# Designing a nanobody against ribosome-binding factor A

The target is ribosome-binding factor A from Blattabacterium.

Target sequence: MGPKYKVVQFYNIIFPITSFLKIFFVFYLYSQKKSDEIMKDLIRNERLSSIFFIEIAEILNQEIFYSESKNKFLVTLIRICMSPDMNLIKGYVSIYPFLDKKTLEFIRFQSRFYRKLLSKRLRYRVKKIPKLDFYASV

Starting nanobody, numbered sequentially rather than by an antibody scheme: QVQLVESGGGLVRPGGSLRLSCAASGSLSRFYEVGWYRQAPGKQRELVARIIFDGDTKYADSVKGRFTISRDNAKNAVYLQMNSLKPEDTAVYYCNARLGYSSGKEYWGQGTQVTVSS

The two are predicted to dock like this:
């Protein structure tokens, strides 16, 4: 529910047609500027998400996880979801050969450490590093 | 690089108690597993107790009910409370920490002597 929808409806009701054309043209130009700014933000956020995905995947791929019984688990980042405010990234991982609960719990326990590594790798490239959390991908 | 330093060993009579401490130079919260091993003369090094990142503990059968392992991440230390000590507990006790990644790299302390005798 955005203010531009209310503004358009308001001017349709109150102003004469000749005045409406002038006012509509001004609000149309304003709306186009807002649409362009929203599109720029979406493109920037998609580019940032791609950068984050690549770097988080690199961090996880450099690690082979060992259980208490010393079984090896391969952890692969499948996708991420970044909140619009860039406060949180949810990483969805696949764990091979099977979903070991302890391995997932350990990855989640290490989230602050992974965020520190991400910050080092992205130094001077991004200004804000979101918090990380991890979930199993189905 | 992590260094582990044991302390608290010594000579104690049967039935006595000791508390071993293991201080780490790095953050213990990064390790999957930390624990204590011991080696008596002429014997193989054996697990005494270990604690993993989520707090689960495991003990050798010979020490269950007598020894308690604990971890303090704020102090970056691991403890082994040893009660009701027996002459069979005489050994060099080693602190161990294992990463859950990086090929399961392990770090060992230099050991502390525990002697239980009359």
């Amino acid at each position: 529910m955005g203010p531009k929808y209310k503004v358009v409806q308001f001017y349709n009701i109150i102003f004469p047609i000749t005045s409406f054309l002038k006012i509509f043209f001004v609000f149309y130009l304003y709306s186009q500027k807002k649409s362009d700014e929203i599109m720029k933000d979406l493109i920037r956020n998609e580019r940032l998400s791609s950068i984050f995905f690549i770097e988080i995947a690199e961090i996880l791929n450099q690690e082979i996880f060992y259980s208490e019984s010393k079984n090896k688990f391969l952890v692969t980042l499948i996708r991420i979801c970044m909140s619009p405010d860039m406060n949180l990234i949810k990483g969805y991982v696949s764990i091979y050969p099977f979903l070991d609960k302890k391995t997932l719990e350990f990855i989640r326990f290490q989230s602050r450490f992974y965020r520190k590594l991400l910050s080092k790798r992205l130094r001077y490239r991004v200004k804000k590093i979101p918090k990380l959390d991890f979930y199993a991908s189905v | 690089q992590v260094q582990l330093v044991e302390s608290g060993g010594g000579l104690v009579r049967p039935g006595g108690s000791l508390r071993l401490s293991c201080a780490a130079s790095g953050s213990l919260s990064r390790f999957y597993e930390v624990g204590w091993y011991r080696q008596a003369p002429g014997k193989q090094r054996e697990l005494v107790a270990r604690i993993i990142f989520d707090g689960d503990t495991k003990y050798a059968d010979s020490v269950k009910g007598r020894f308690t392992i604990s971890r303090d991440n704020a102090k970056n230390a691991v403890y082994l409370q040893m009660n009701s000590l027996k002459p069979e507990d005489t050994a060099v006790y080693y602190c161990n920490a294992r990463l859950g990644y990086s090929s399961g790299k392990e770090y060992w302390g230099q050991g502390t002597q525990v002697t239980v005798s009359s």

All structures and binding effects described here are predicted by computation, and none has been measured.

## CDR3 and the target strand

Trial 1 makes S103G in the binder's CDR3, and predicted affinity is essentially unchanged. The serine only grazes target I64 and Y66, as does the glycine, so the hydroxyl appears to contribute little. The starting sequence remains the working design.

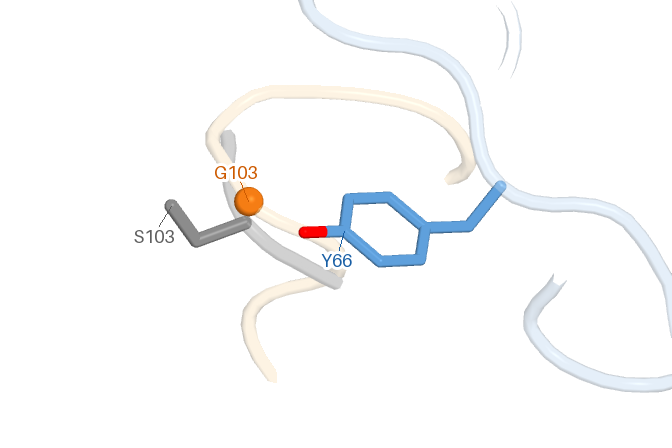
S103G beside target Y66, with the old side chain in gray, the new one in orange and the target in blue. Here and below, any dashes link polar atoms that lie close in one sampled model; only those that persist from model to model count as bonds in the text.

Trial 2 makes Y101G, also in CDR3, and the variant is predicted to bind better. The tyrosine rests against target E63 and F106, whereas the glycine only brushes E63, I64, F65 and F106. Lighter contact does not itself explain a gain. Possibly the ring crowds this spot, or glycine lets the loop bend more comfortably. Y101G enters the working design.

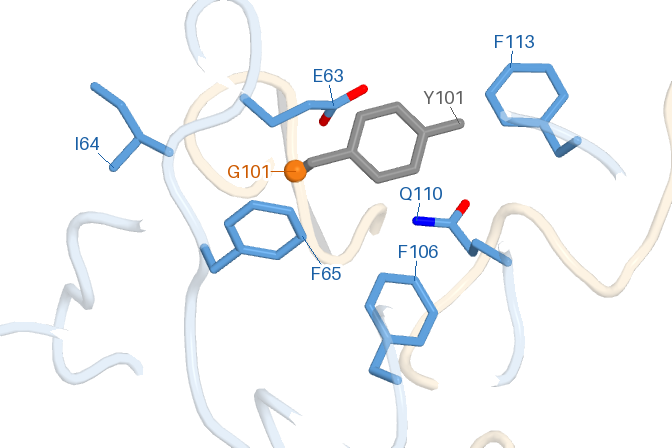
Y101G with target E63, I64, F65 and F106.

Trial 3, G100P in CDR3, leaves predicted binding about level. The glycine forms a backbone hydrogen bond with Y66 on the target strand. Proline, which has no amide hydrogen, loses that bond and leans on target F106. Binder S102 also loses its backbone hydrogen bond to target E63.

New contacts may compensate: binder R30 gains a salt bridge to target E63 and a hydrogen bond to Q110, while binder G101 pairs with the backbone of target I64. The mutation is not kept.

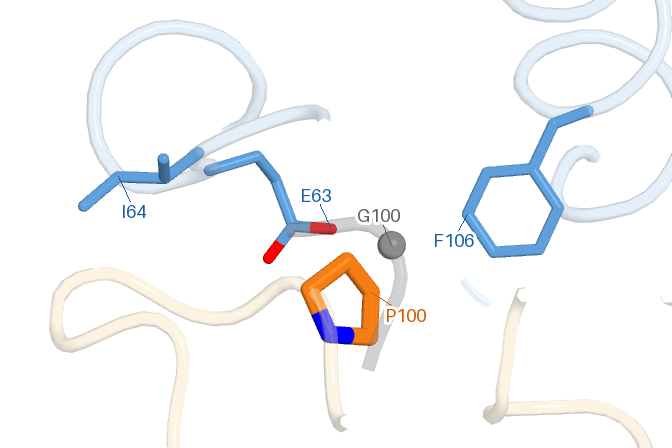
G100P with target E63, I64 and F106.

## The binder loops at the target helix and E68

Trial 4 combines F53V in CDR2 with G100L in CDR3, and predicted affinity falls sharply. In the working design, binder F53 lies against E105, F106 and F109 of the target helix, and binder G100 bonds to the strand. The variant cannot be placed reliably, so its contacts are unknown. Valine may be too small to replace the ring, or leucine too bulky for the loop. Both are discarded.

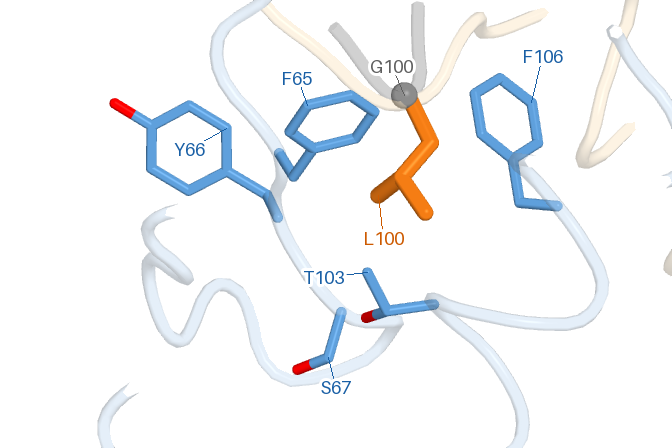
G100L with target F65, Y66, S67 and F106.

Trial 5 pairs F31S and E33I in CDR1, and the modelled interface improves. Binder position 31 only skims target F106 with either residue. Binder E33, however, holds a negative charge near target E68, and isoleucine replaces that pairing with an uncharged packing contact. Relief of repulsion is a plausible cause, though this trial does not separate the mutations.

The gain comes despite several apparent costs. Binder S29 loses contact with target F109, binder G100 and S102 lose their backbone hydrogen bonds, and binder R98 approaches the similarly charged target K70. Both mutations carry forward.

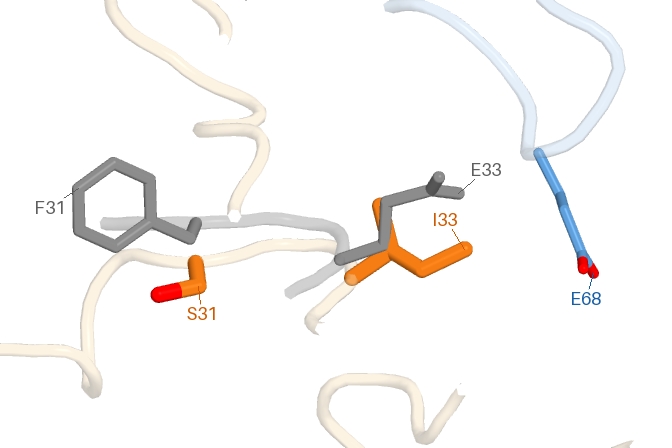
E33I and F31S, shown with target E68.

Trial 6 brings together the reversion S31F, I52L in CDR2 and S103G, and is predicted to strengthen binding. Binder positions 31 and 103 keep their faint contacts. Where binder I52 presses on target K102, leucine only brushes K102 and E68.

The clearer changes lie elsewhere. Backbone hydrogen bonds form from binder S29, G100 and S102 to target Q110, Y66 and E63, respectively, and the charge conflict between binder R98 and target K70 eases. The loops may be seated better, but no single mutation can take the credit. All three join the working design.

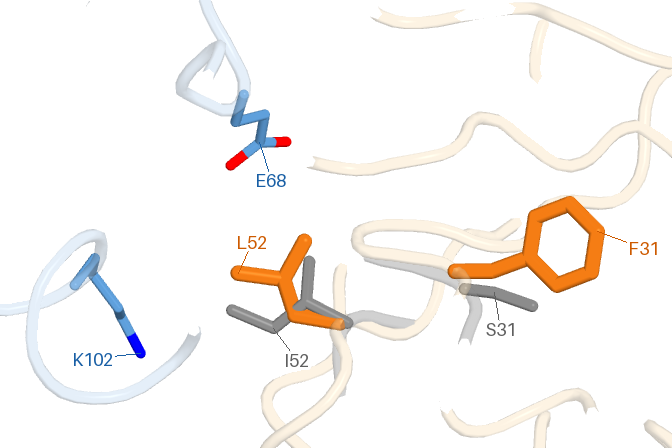
I52L and S31F, shown with target E68 and K102.

## The aromatic contacts and the CDR3 backbone

Trial 7 changes each CDR, with Y32M, F53I and R98M, and the variant is predicted to bind far worse. Before the change, binder Y32 spans target S67, E68 and F106, and binder F53 covers target K102, E105, F106 and F109. Binder R98 hydrogen bonds to the backbone of target S67 and lies along K70. No dependable binding geometry emerges for the variant. Removing both rings and the arginine's hydrogen bond donors probably takes away too much, and the working design stands.

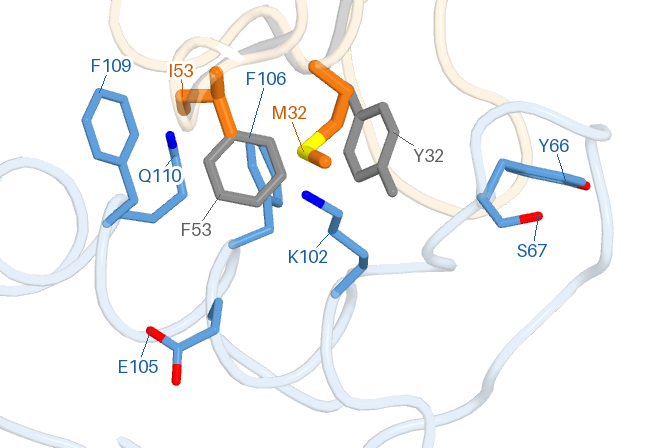
Y32M and F53I laid onto the earlier design's pose, with target S67, K102, E105, F106 and F109.

Trial 8 makes F53M alone, and predicted affinity falls steeply. Again the binder finds no convincing position on the target. Methionine is hydrophobic and fairly large, but it is flexible and lacks a flat face. This suggests that the helix surface around target F106 and F109 needs the shape of a ring as well as its nonpolar character. Binder F53 stays.

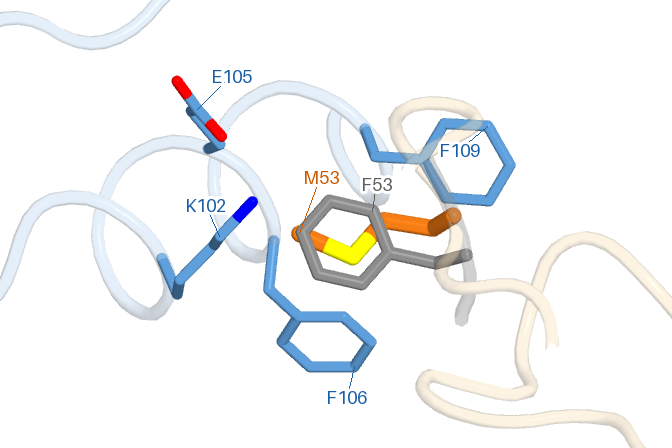
F53M with target K102, E105, F106 and F109.

Trial 9 applies G100P to the current working design, with no appreciable change in predicted binding. Proline gives up the backbone bond to target Y66 and sits against E63 and F106, while binder S102 again loses its bond to target E63. As in trial 3, new contacts seem to offset the lost bonds. Glycine is retained.

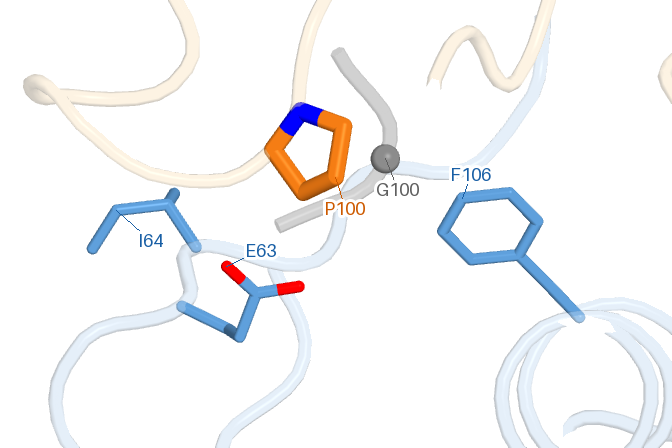
G100P with target E63, I64 and F106, the old binder laid onto the new pose.

Trial 10 couples Y32P with G100L, and the modelled interface deteriorates severely. Proline at binder position 32 still meets target F106 but lacks the tyrosine's reach to S67 and E68. Binder L100 contacts target F65 and F106 in place of the bond to Y66. The hydrogen bonds from binder R98 to target S67 and from binder S102 to target E63 also disappear. Either mutation could be disturbing the fit along the strand, and neither is kept.

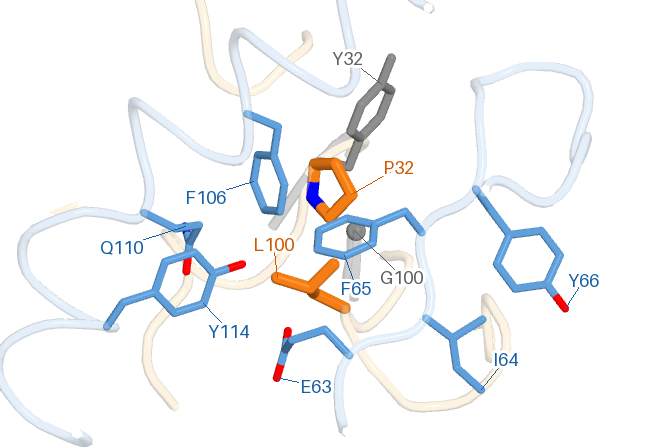
G100L and Y32P with target E63, F65, Y66 and F106.

Trial 11 makes Y32V in CDR1 with L52S and D56E in CDR2, and is predicted to weaken binding greatly. Valine, like proline, retains only target F106 among the tyrosine's partners. Binder S52 gains a hydrogen bond to target E68, which binder R98 now also touches. Binder D56 hardly reaches target K102, whereas the longer glutamate forms a salt bridge with it but brings negative charge near target E68.

The new polar bonds apparently cannot make up for the missing ring, the added repulsion, or both. The working design is unchanged.

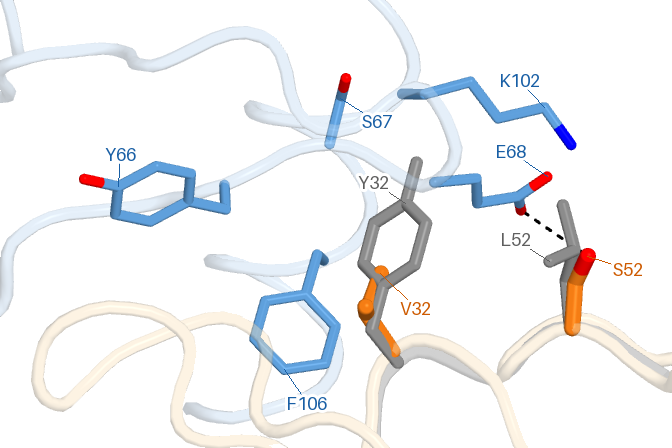
Y32V and L52S with target S67, E68, K102 and F106.

Trial 12 places G100V, G101V and S102L in CDR3, and predicted affinity falls. Binder V100 touches target F65 and F106, and binder V101 settles against target E63, but the leucine finds no lasting partner. The backbone bonds to target Y66 and E63 are lost. Elsewhere, binder R30 gains contact with target Q110, and the charges of binder R98 and target K70 draw close again. Bulky, branched residues may restrict a loop that binds mainly through its backbone. None is adopted.

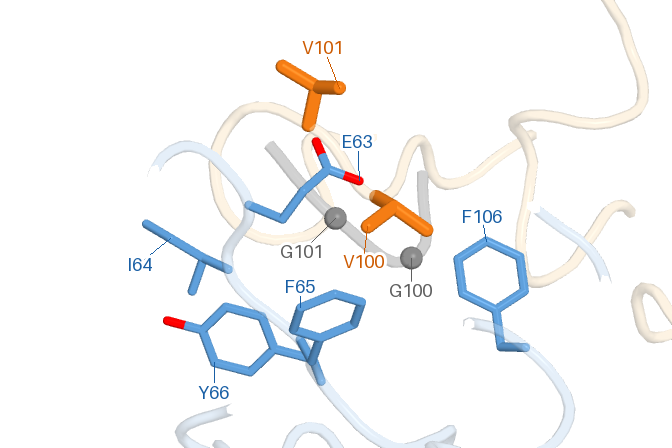
G100V and G101V with target E63, F65, Y66 and F106.

Trial 13 combines F53Y and G101A, and the variant is predicted to bind much worse. Tyrosine keeps the ring contacts with target E105, F106 and F109 and hydrogen bonds to the backbone of K102. Alanine meets target E63 and F65 more firmly than glycine does, and binder S102 gains a hydrogen bond to target E63.

These contacts do not explain the loss. Burying a hydroxyl may be costly, or binder position 101 may need a conformation that only glycine adopts easily. Both mutations are set aside.

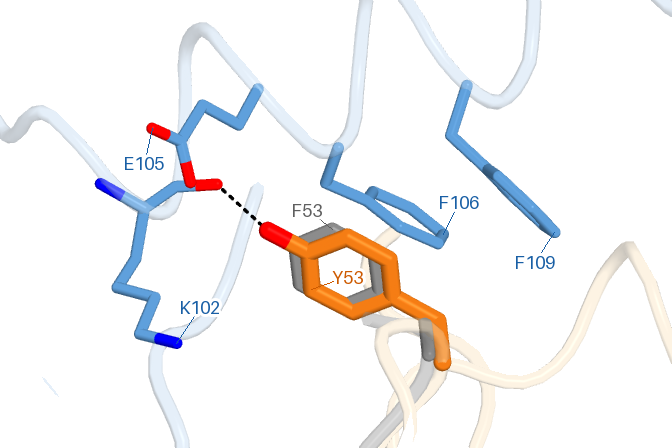
F53Y with target K102, E105, F106 and F109.

## Around the charged contacts of CDR1

Trial 14 makes the reversion I33E, and the modelled interface deteriorates. The isoleucine's contact with target E68 gives way to neighbouring carboxylates. With binder position 33 now isolated, the result supports the charge repulsion inferred in trial 5. Isoleucine stays.

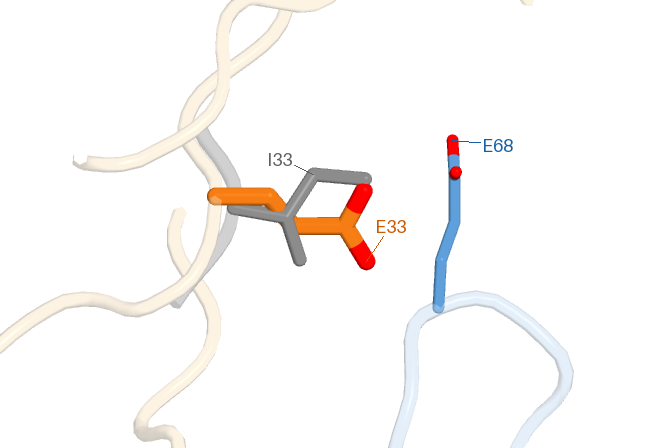
I33E beside target E68.

Trial 15, R30K in CDR1, is predicted to weaken binding. Both side chains are positive and both lie against target F113, so the contacts offer no clear reason. Arginine's flat guanidinium group may suit the aromatic ring better than lysine's amine does. The working design keeps R30.

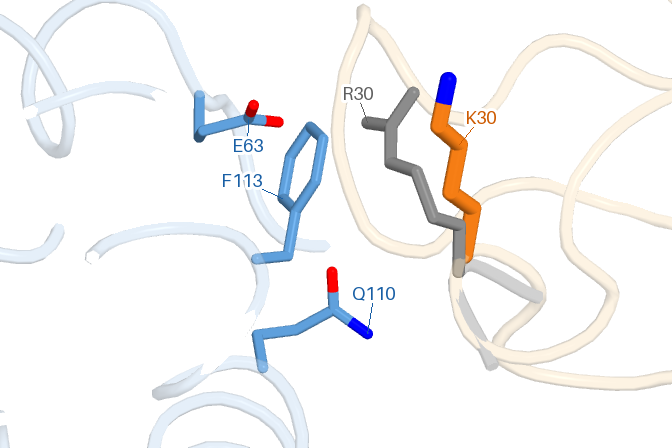
R30K with target E63, Q110 and F113.

Trial 16 restores two starting residues through I33E and G101Y, and predicted affinity falls. Binder E33 again faces the like charge of target E68. Binder Y101 replaces the glycine's light touch with closer contact on target E63 and F106, and binder S102 gains a hydrogen bond to target E63. The result agrees with trials 2 and 14, although I33E alone could account for it. Neither reversion is kept.

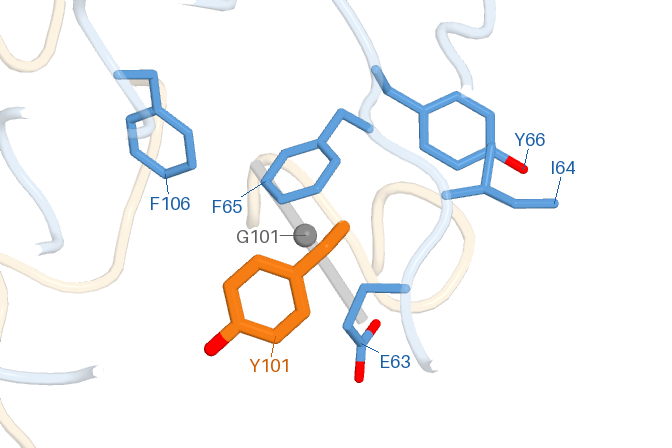
G101Y with target E63, I64, F65, Y66 and F106.

## The interface as a whole

The best design is the working design from trial 6. It carries E33I, I52L, Y101G and S103G, has a confidently modelled interface, and is predicted to bind far better than the starting nanobody.

Final sequence: QVQLVESGGGLVRPGGSLRLSCAASGSLSRFYIVGWYRQAPGKQRELVARILFDGDTKYADSVKGRFTISRDNAKNAVYLQMNSLKPEDTAVYYCNARLGGSGGKEYWGQGTQVTVSS

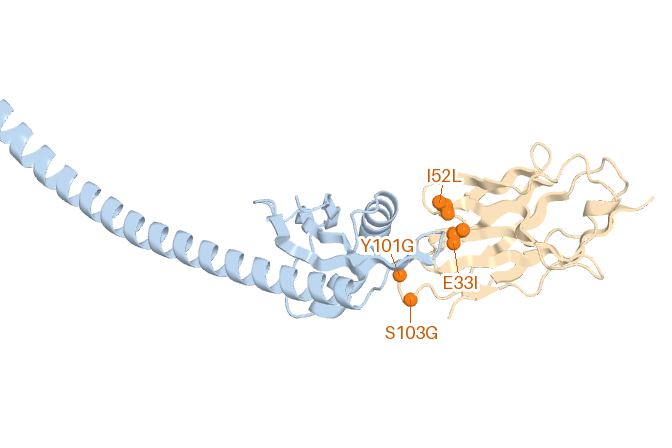
The final complex, with the target in pale blue, the binder in pale orange and the side chains that differ from the start as orange spheres.

The predictions favor a binder built around aromatic residues. The clearest case is phenylalanine at binder position 53, against the target helix, where methionine alone brings a large predicted loss. Tyrosine at binder position 32 links that helix to target S67 and E68, though it is replaced only alongside other mutations. At binder position 30, arginine is favored over lysine beside target F113.

Near target E68, the predictions favor uncharged isoleucine at binder position 33. The best design also keeps salt bridges from binder R50 to target E68 and from binder D54 to target K102, plus hydrogen bonds from binder S29 and R98 to target Q110 and S67. None of these bonds is tested on its own.

In CDR3, small residues are favored. Glycine outperforms tyrosine at binder position 101, and binder G100 and S102 offer their backbones to target Y66 and E63. Proline is tolerated at binder position 100, and serine or glycine at 103.

The predictions argue against removing the binder's rings at positions 32 and 53, placing acidic residues near target E68, or filling binder positions 100 to 102 with branched hydrophobic side chains. They also disfavor the seemingly conservative pair F53Y and G101A, despite the contacts it adds.